Worked Problems in Binder Design: A Helical Minibinder and a Carrier Domain

The target is a carrier domain-containing protein from Micromonosporaceae, possibly one domain of a longer chain. The binder is a 94-residue helical minibinder.

Target sequence: MTDVFHRVRRVIATVAKIPEADIKPENPVTGLANVDSIVLLEVVARTELELGIEIDEEALFGIATVGEFVTACEQQLAEDEKGDNDGTTTQAAPDRAAGDVLRA
Starting binder sequence: SNNEKIKELLLEILEILRELKDKGDKEEFIEQVEEDVKEIIELLEELEEDDEKSKKRIIFLIVRLIVRLLEVFRDDEQIERIVPIIYEIIKELQ

Predicted complex (target, then binder):
Amino acid sequence: MTDVFHRVRRVIATVAKIPEADIKPENPVTGLANVDSIVLLEVVARTELELGIEIDEEALFGIATVGEFVTACEQQLAEDEKGDNDGTTTQAAPDRAAGDVLRA
Amino acid sequence: SNNEKIKELLLEILEILRELKDKGDKEEFIEQVEEDVKEIIELLEELEEDDEKSKKRIIFLIVRLIVRLLEVFRDDEQIERIVPIIYEIIKELQ
């Protein structure tokens, strides 16, 4: 598991008030306990603070799972760091539009 | 309307923040909030009833602003003035 995943999991657990152990990369974001559309937006905003990034809301439309959200965060971090780091340009393929991210 | 009420509430928050900025407190953060609120209000004024994408964008920007306000003012006495306004905004978002 990546450092970003651990930080995202902690944010989700704190905001949704669920155990970290219940949060796996394969979990649908809409399947986590206590997560409705407003809670999900709070998770995103708190994750932005935690990582020091800003995520474009349109980048979230195709995200179905916690792991996909983590990947989006990692991509934004890599873009912010490319001036200072040896950036590998190998990125995950763009995710598919899997449906409305806010659908319950 | 919900949109007009949200605009009024955001401007109430700005009024509090401008008092703090005038005293030299949190100047850079407050300047950023002023820009963010201006953008949100412009988007609300341009919002068409059937534009769900823009509506979701606006809600996202508002939630992001709320989270940043709560974090910056977490240990600040002014939080007592800001929290009630935030509660009203959240009610309007639901």
């Amino acid at each position: 598991m990546t450092d970003v995943f651990h930080r995202v999991r902690r944010v989700i657990a704190t905001v949704a008030k669920i155990p970290e152990a219940d949060i796996k990369p394969e979990n649908p974001v809409t399947g986590l306990a206590n997560v409705d559309s407003i809670v999900l937006l709070e998770v995103v905003a708190r994750t932005e603070l935690e990582l020091g990034i800003e995520i474009d809301e349109e980048a979230l439309f195709g995200i179905a799972t916690v792991g996909e959200f983590v990947t989006a965060c990692e991509q934004q971090l890599a873009e912010d760091e490319k001036g200072d780091n040896d950036g590998t340009t190998t990125q995950a393929a763009p995710d598919r539009a899997a449906g409305d991210v806010l659908r319950a | 309307s919900n949109n007009e009420k949200i605009k009024e509430l955001l401007l109430e928050i700005l009024e509090i923040l401008r008092e703090l900025k005038d005293k030299g407190d949190k100047e850079e953060f407050i300047e950023q909030v002023e820009e963010d609120v201006k953008e949100i209000i412009e988007l609300l004024e341009e919002l068409e009833e059937d534009d769900e994408k823009s509506k979701k964008r606006i809600i996202f920007l508002i939630v992001r602003l709320i989270v940043r306000l709560l974090e910056v003012f977490r240990d600040d006495e002014q939080i007592e003035r800001i929290v009630p306004i935030i509660y009203e905004i959240i009610k309007e978002l639901q």

Every structure and every outcome here is computed: a model builds each interface, and the predicted binding effect is scored from it, not measured.

The site on the target combines greasy and acidic surface. Ile38, Leu41, Val44, Ala45, Leu49, Leu60 and Phe61 supply the greasy part; Glu42, Glu48, Glu54, Glu57 and Glu58 supply negative charge, and Arg46 is a positive spot among them. The starting binder meets this surface with its third helix. Ile59, Phe60, Val63 and Val67 pack against the target, Lys53 and Arg64 pair with its glutamates, and Glu71 pairs with Arg46.

Each variant below is compared with the working design, the best binder so far. A variant predicted to be better becomes the new working design; otherwise the working design stays as it is.

1. Problem: My supervisor asked me to check this, so I would be grateful for your help: is the K26H + K56I version a better binder than the working design? Solution: Yes, it is predicted to be the better binder, by a large margin, and it becomes the working design. Binder residue 26 sits in a loop and touches nothing on the target before or after. On helix 3, Lys56 only grazes the target's Glu57, while Ile56 packs against Phe61, and the neighbouring Phe60 gains contact with Ala45. A greasy side chain probably suits Phe61 better than a charged one, though the two mutations are not tested apart.

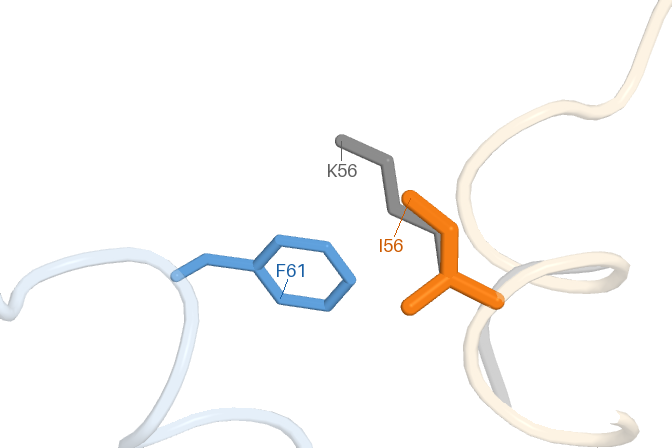
K56I in close-up, the old binder laid onto the new pose, with the old side chain in gray, the new one in orange and the target's Phe61 in blue. Here and below, any dashes link polar atoms that lie close in one sampled model; the text goes by what most predictions agree on, which may be fewer bonds.

2. Problem: How does I59V + R64N alter the way the binder recognises the target? Solution: Predicted recognition worsens greatly, so the working design stays. Both residues are on helix 3. Ile59 packs on the target's Leu41; Arg64 forms salt bridges with Glu48 and Glu54 and hydrogen-bonds to the backbone of Ile55. For the variant, the model finds no placement it can trust, so there are no new contacts to read. Asn64 is neutral and cannot replace the salt bridges, which may be the larger loss, but the shorter Val59 could contribute.

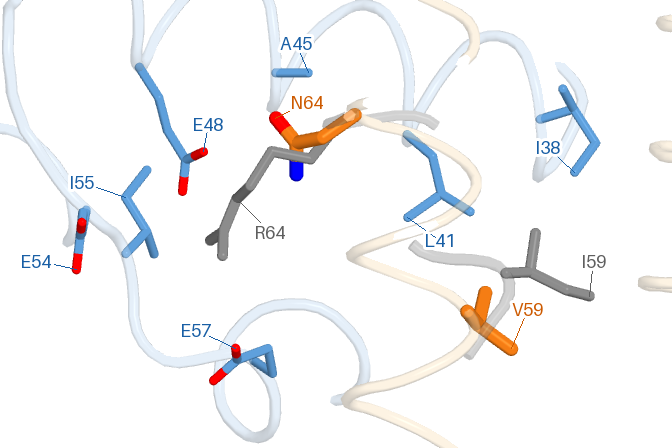
I59V and R64N in close-up, with the target's Leu41, Glu48, Glu54 and Ile55 among the residues drawn.

3. Problem: Does binding survive R64G + L93V intact? Solution: No, it is predicted to weaken severely, and the working design is kept. Glycine has no side chain, so position 64 loses everything Arg64 offers to Glu48, Glu54 and Ile55 of the target. Leu93, on helix 4, makes only marginal contact with Ile38 beforehand. The variant again lacks a dependable modelled pose. The missing positive charge is a likely reason, although L93V is not separated from it.

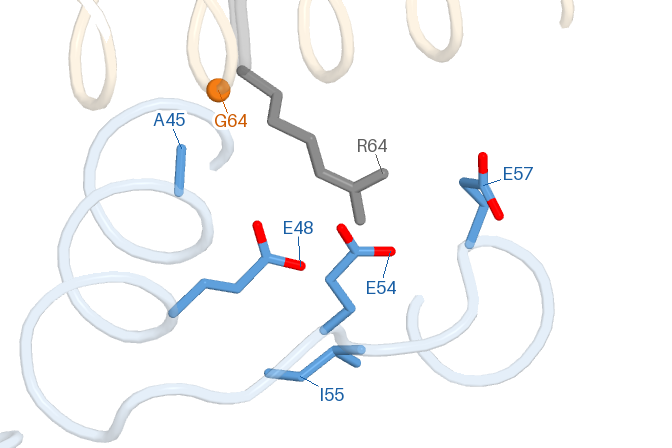
R64G in close-up, the variant laid onto the earlier design's pose, with the target's Glu48, Glu54 and Ile55 among the residues drawn.

4. Problem: Would R68F + Y87A help or hurt the interaction with the target? Solution: Hurt, and by a large predicted margin; the working design does not change. Arg68, on helix 3, forms a salt bridge with the target's Glu54. Phe68 packs on Leu49 instead, and the whole binder shifts in the model. Tyr87, on helix 4, has no steady contact in either version. The new greasy contact apparently does not repay the lost charge pairing, but the paired mutations leave the cause open.

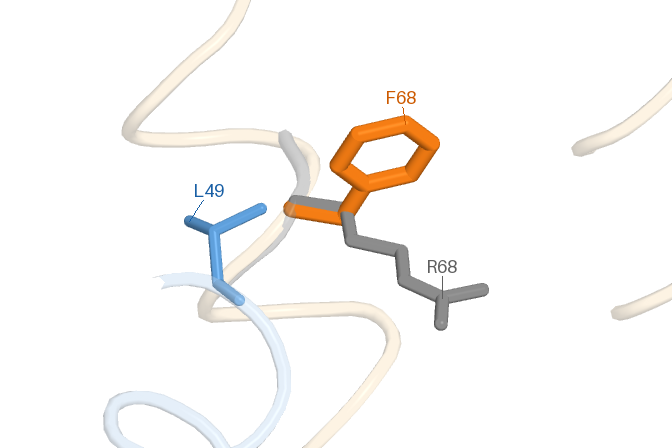
R68F in close-up, the old binder laid onto the new pose, with the target's Leu49 drawn.

5. Problem: Hypothetically, would R57H + V63A + R74F make this binder worse at binding the target or better? Solution: Worse, by a large predicted margin, so the working design stands. On helix 3, Arg57 packs on and pairs with the target's Glu57, while Val63 packs on Leu41 and Glu42. Arg74 lies in a loop away from the target. No reliable pose emerges for the variant. Histidine is a weaker partner for an acid than arginine, and alanine fills less space than valine; either could matter, and the trial cannot divide the blame.

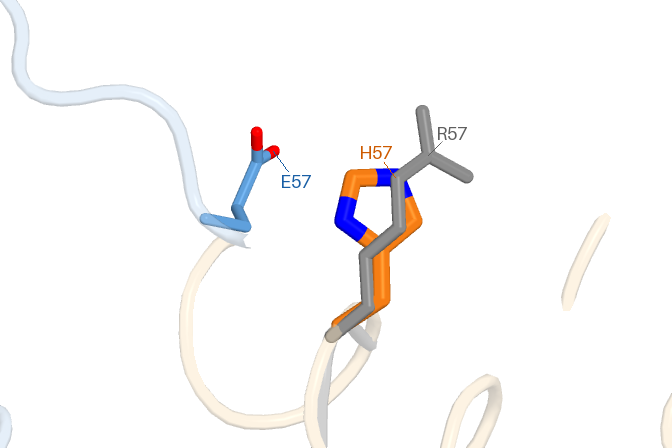
R57H in close-up, the variant laid onto the earlier design's pose, with the target's Glu57 drawn.

6. Problem: My supervisor asked me to check this too, so again I would be grateful: is the D50G + K53R + E71A version a better binder than the working design? Solution: No, they are predicted to be on par, and the working design is retained. Residue 50 is in a loop and touches nothing. On helix 3, Lys53 packs on the target's Phe61; Arg53 keeps that contact and adds a salt bridge with Glu58. Glu71 packs on Leu49, whereas the smaller Ala71 only brushes it. A gain at 53 may offset a loss at 71, but the combined result cannot show this.

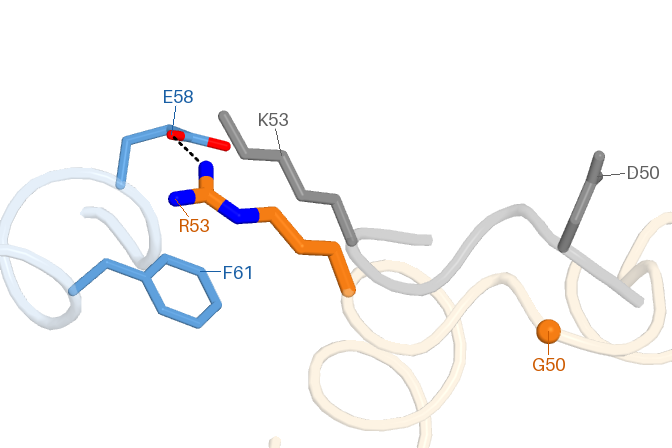
D50G and K53R in close-up, the old binder laid onto the new pose, with the target's Glu58 and Phe61 drawn.

7. Problem: How does F60Y + R64Q + L70M alter recognition of the target? Solution: Predicted recognition worsens greatly, leaving the working design in place. All three positions are on helix 3. Phe60 is buried among the target's Leu41, Val44, Ala45, Glu57 and Leu60; Arg64 holds its salt bridges to Glu48 and Glu54; Leu70 merely skims Arg46. The model cannot place the variant with confidence. Tyrosine brings a polar hydroxyl to a mostly greasy pocket and glutamine lacks arginine's charge, so both are plausible causes.

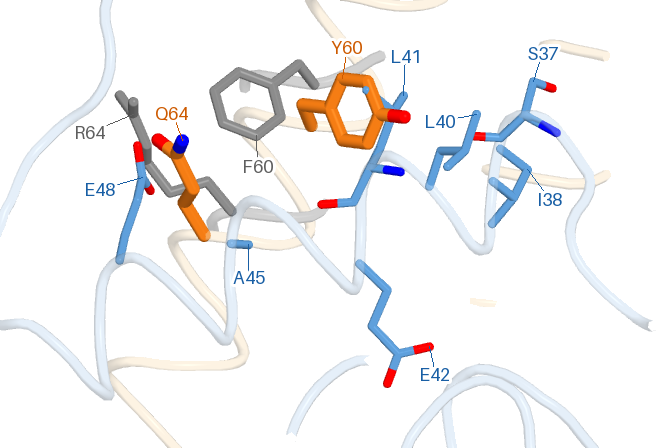
F60Y and R64Q in close-up, the variant laid onto the earlier design's pose, with the target's Leu41, Ala45 and Glu48 among the residues drawn.

8. Problem: Does binding survive R64A + I86V intact? Solution: No, it is predicted to weaken severely, and the working design remains. Ala64 is too small and uncharged to reproduce Arg64's salt bridges with the target's Glu48 and Glu54 or its bond to the backbone of Ile55. Ile86, on helix 4, has no steady target contact to lose. The variant's pose is not trustworthy. Loss of the charge at 64 is the likelier explanation, though I86V goes untested alone.

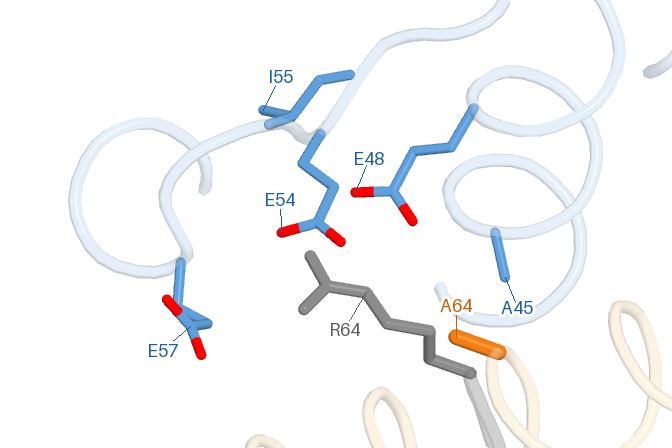
R64A in close-up, the variant laid onto the earlier design's pose, with the target's Glu48, Glu54 and Ile55 among the residues drawn.

9. Problem: Would E71M + I90R help or hurt the interaction with the target? Solution: Hurt, with a large predicted loss; the working design carries on. Met71 on helix 3 packs on the target's Leu49, just as Glu71 does. On helix 4, Ile90 has no steady contact, and Arg90 only grazes Glu42. Elsewhere, Phe60 loses its packing on Ala45. These modest changes do not explain so large a drop.

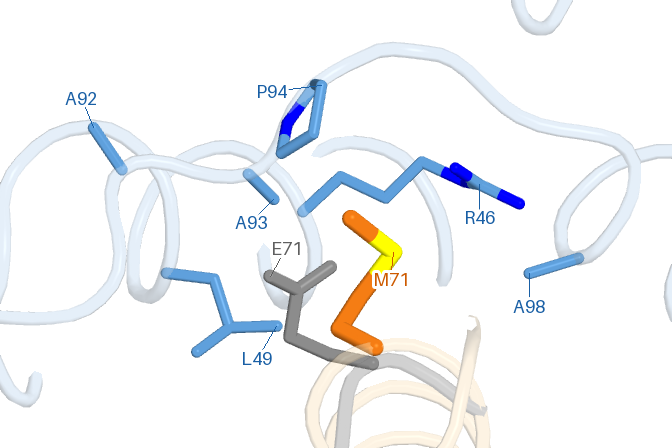
E71M in close-up, with the target's Arg46 and Leu49 among the residues drawn.

10. Problem: Hypothetically, would V83F + Y87F make this binder worse at binding the target or better? Solution: Worse, plainly so in the prediction, and the working design is unchanged. Both positions are on helix 4, and neither the old nor the new side chains make steady contact with the target. The contacts therefore offer no explanation.

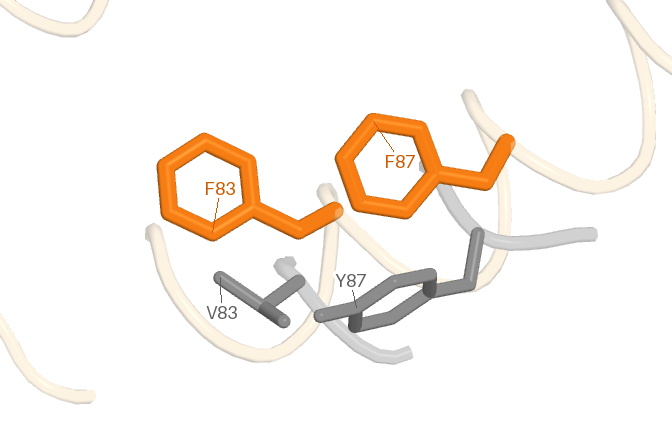
V83F and Y87F in close-up, the old binder laid onto the new pose, with no target residue near enough to be drawn.

11. Problem: Another check for my supervisor, if you would be so kind: is the E12Q version a better binder than the working design? Solution: No, they are predicted to be on par, so the working design stays. Residue 12 is on helix 1 and has no steady target contact as Glu or Gln. Removing a charge there probably matters little because it is away from the interface.

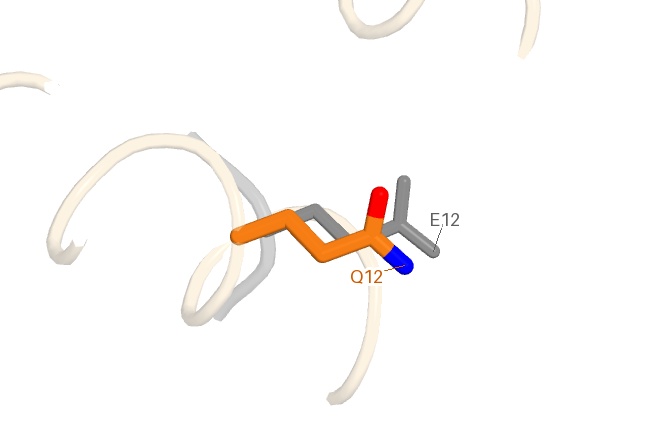
E12Q in close-up, with no target residue near enough to be drawn.

12. Problem: How does E71W + Y87W alter recognition of the target? Solution: Predicted recognition worsens, and the working design is kept. On helix 3, Trp71 retains Glu71's packing on the target's Leu49 and adds Ala93 and Pro94. Trp87, on helix 4, just reaches Ala104. More contact does not bring better predicted binding here, and the contacts do not say why.

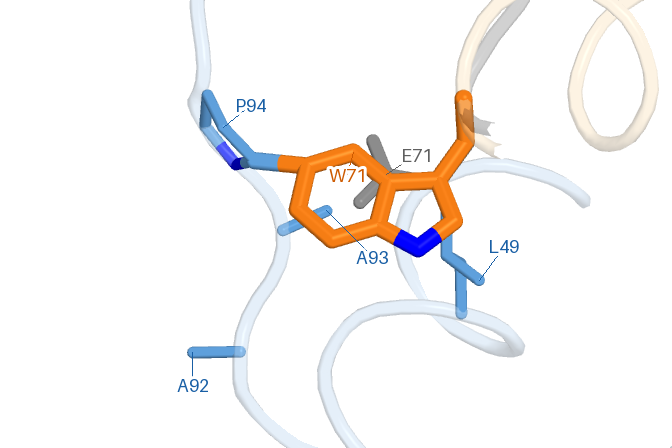
E71W in close-up, with the target's Leu49, Ala93 and Pro94 among the residues drawn.

13. Problem: Does binding survive L70E intact? Solution: Yes, and it is predicted to improve, so this variant becomes the working design. Leu70 on helix 3 barely meets the target's Arg46; Glu70 forms a salt bridge with it. With a single mutation, the gain belongs to this position, and the pairing of opposite charges is its likely source.

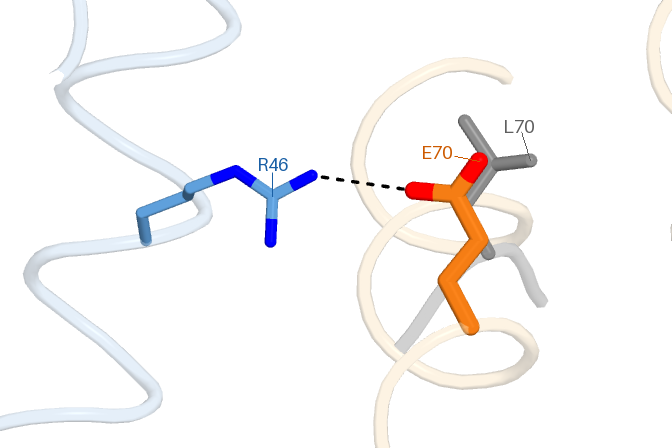
L70E in close-up, the old binder laid onto the new pose, with the target's Arg46 drawn.

14. Problem: Would K53R + L61R + V63I help or hurt the interaction with the target? Solution: Help, according to the prediction, and the variant becomes the working design. All three are on helix 3. Arg53 keeps the packing on the target's Phe61 and adds a salt bridge with Glu58. Leu61 has no steady contact, while Arg61 packs on and pairs with Glu57. Ile63 keeps Val63's contacts with Leu41 and Glu42. Arg57 also gains a bridge to Glu58, though Arg64 loses its bridge to Glu54. Extra positive charge facing acids plausibly helps, but the shares are unknown.

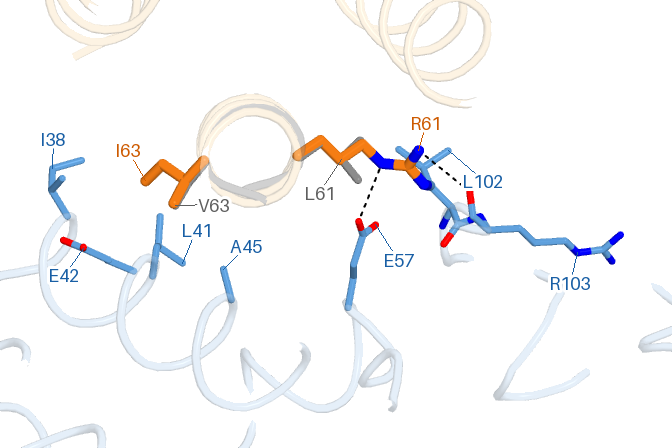
L61R and V63I in close-up, the old binder laid onto the new pose, with the target's Leu41, Glu42 and Glu57 among the residues drawn.

15. Problem: Hypothetically, would I89A make this binder worse at binding the target or better? Solution: Neither, by prediction, and the working design stays. Residue 89, on helix 4, has no steady contact either way. Small gains appear elsewhere: Val67 on the target's Leu49, Tyr87 on Ile38, and a hydrogen bond from Gln94 to Ser37. They bring no predicted advantage.

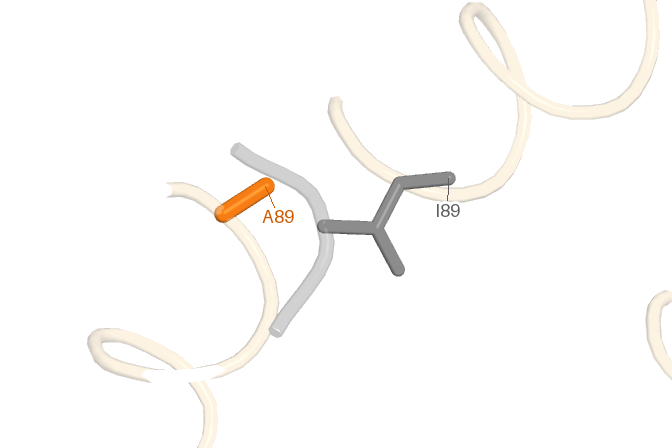
I89A in close-up, the old binder laid onto the new pose, with no target residue near enough to be drawn.

16. Problem: My supervisor has one more for us: is the R64M version a better binder than the working design? Solution: No, it is predicted to be a much poorer binder, and the working design holds. Arg64 now bridges the target's Glu48 and Glu57. Met64 packs on Ala45 and Glu48 instead, the pose shifts, Phe60 loses Glu57 and Leu60, and Arg61 loses its packing on Glu57. This mutation stands alone, so the loss is its own; methionine has length but no charge, which is probably what counts.

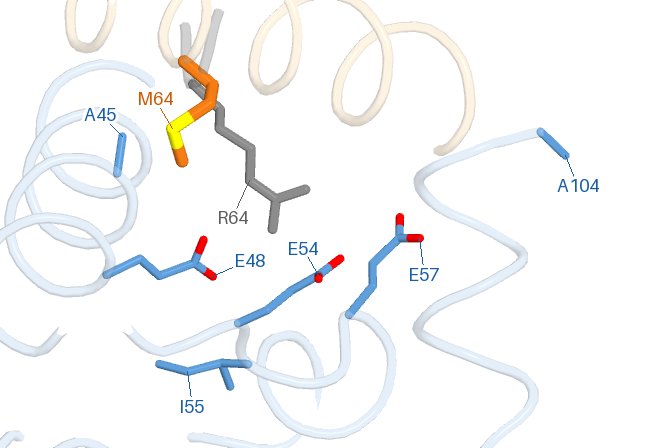
R64M in close-up, with the target's Ala45, Glu48 and Glu57 among the residues drawn.

17. Problem: How does Q32R + E71A alter recognition of the target? Solution: Predicted recognition is unchanged, and so is the working design. Arg32, on helix 2, lightly touches the target's Val101 and Ala104, where Gln32 touches nothing. Ala71 still packs on Leu49, as Glu71 does. Phe29 and Arg68 newly pack on Val101, without a predicted benefit.

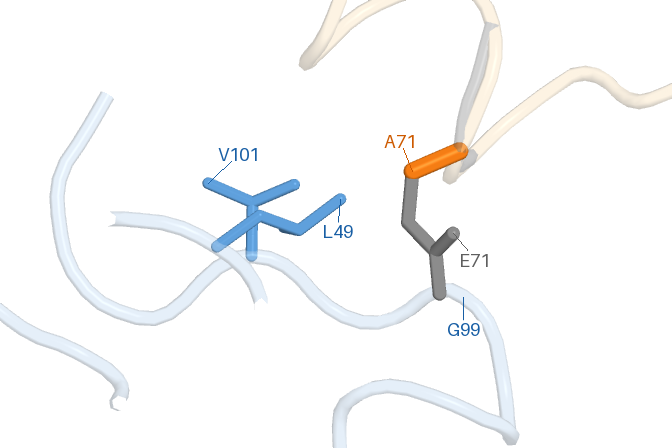
E71A in close-up, the old binder laid onto the new pose, with the target's Leu49 and Val101 among the residues drawn.

18. Problem: Does binding survive Q32R + E48Q intact, both mutations being in the binder? Solution: Yes, intact, by prediction, and the working design stays. Neither residue 32 on helix 2 nor the binder's loop residue 48 has steady target contact before or after. Arg64 loses its bridge to the target's Glu57, apparently at little cost.

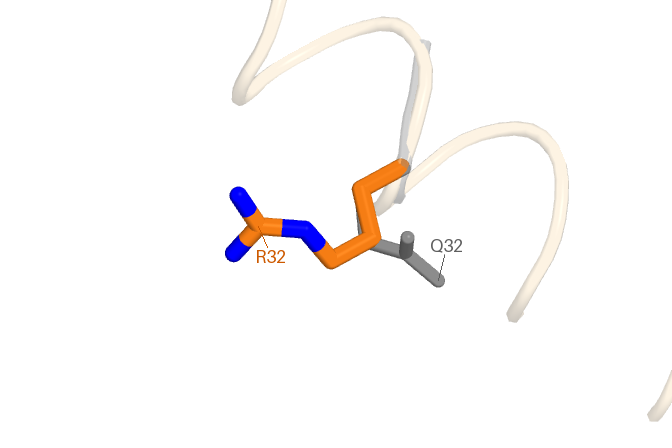
Q32R in close-up, with no target residue near enough to be drawn.

The best design overall is the one that took on K53R + L61R + V63I, on top of K26H + K56I and L70E. It is predicted to bind far better than the starting binder.

Final binder sequence: SNNEKIKELLLEILEILRELKDKGDHEEFIEQVEEDVKEIIELLEELEEDDERSKIRIIFRIIRLIVRLEEVFRDDEQIERIVPIIYEIIKELQ

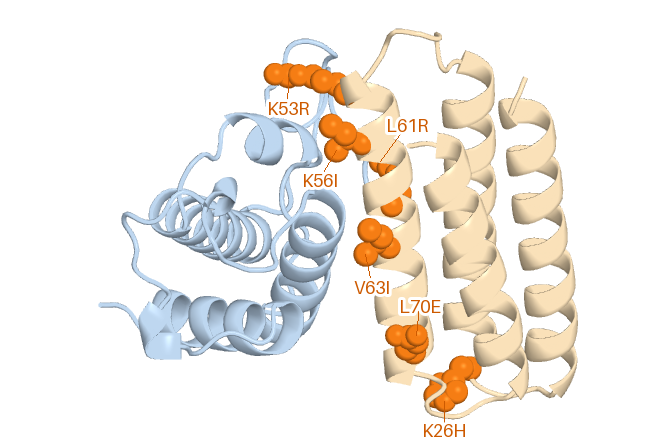
The whole final complex, with the target in pale blue, the binder in pale orange and the side chains that differ from the start as orange spheres.

What does this target want from a binder? The predictions favor a third helix that is greasy where it meets Leu41, Ala45 and Phe61, and positively charged where it meets the glutamates. Position 64 gives the firmest lesson: keep arginine. Asparagine, glycine, glutamine, alanine and methionine all fall far behind, and methionine does so alone. Arginine at 53, 57, 61 and 68 also fits the acidic surface, though those positions are tested only in combination. Position 70 wants a negative charge for Arg46, shown by L70E on its own.

Among the greasy positions, Phe60 is the central contact, with Ile56, Ile59 and Ile63 around it. Keeping them large and nonpolar is favored, but no single mutation proves it. Position 71 tolerates alanine in two combinations, while the variants carrying methionine or tryptophan there do worse, with other mutations present.

Avoid removing charge that faces the glutamates, and do not count on added contact alone to improve predicted binding. Be cautious on helix 4 as well: changes at 87 accompany losses even where contacts show no reason, whereas I89A is tolerated.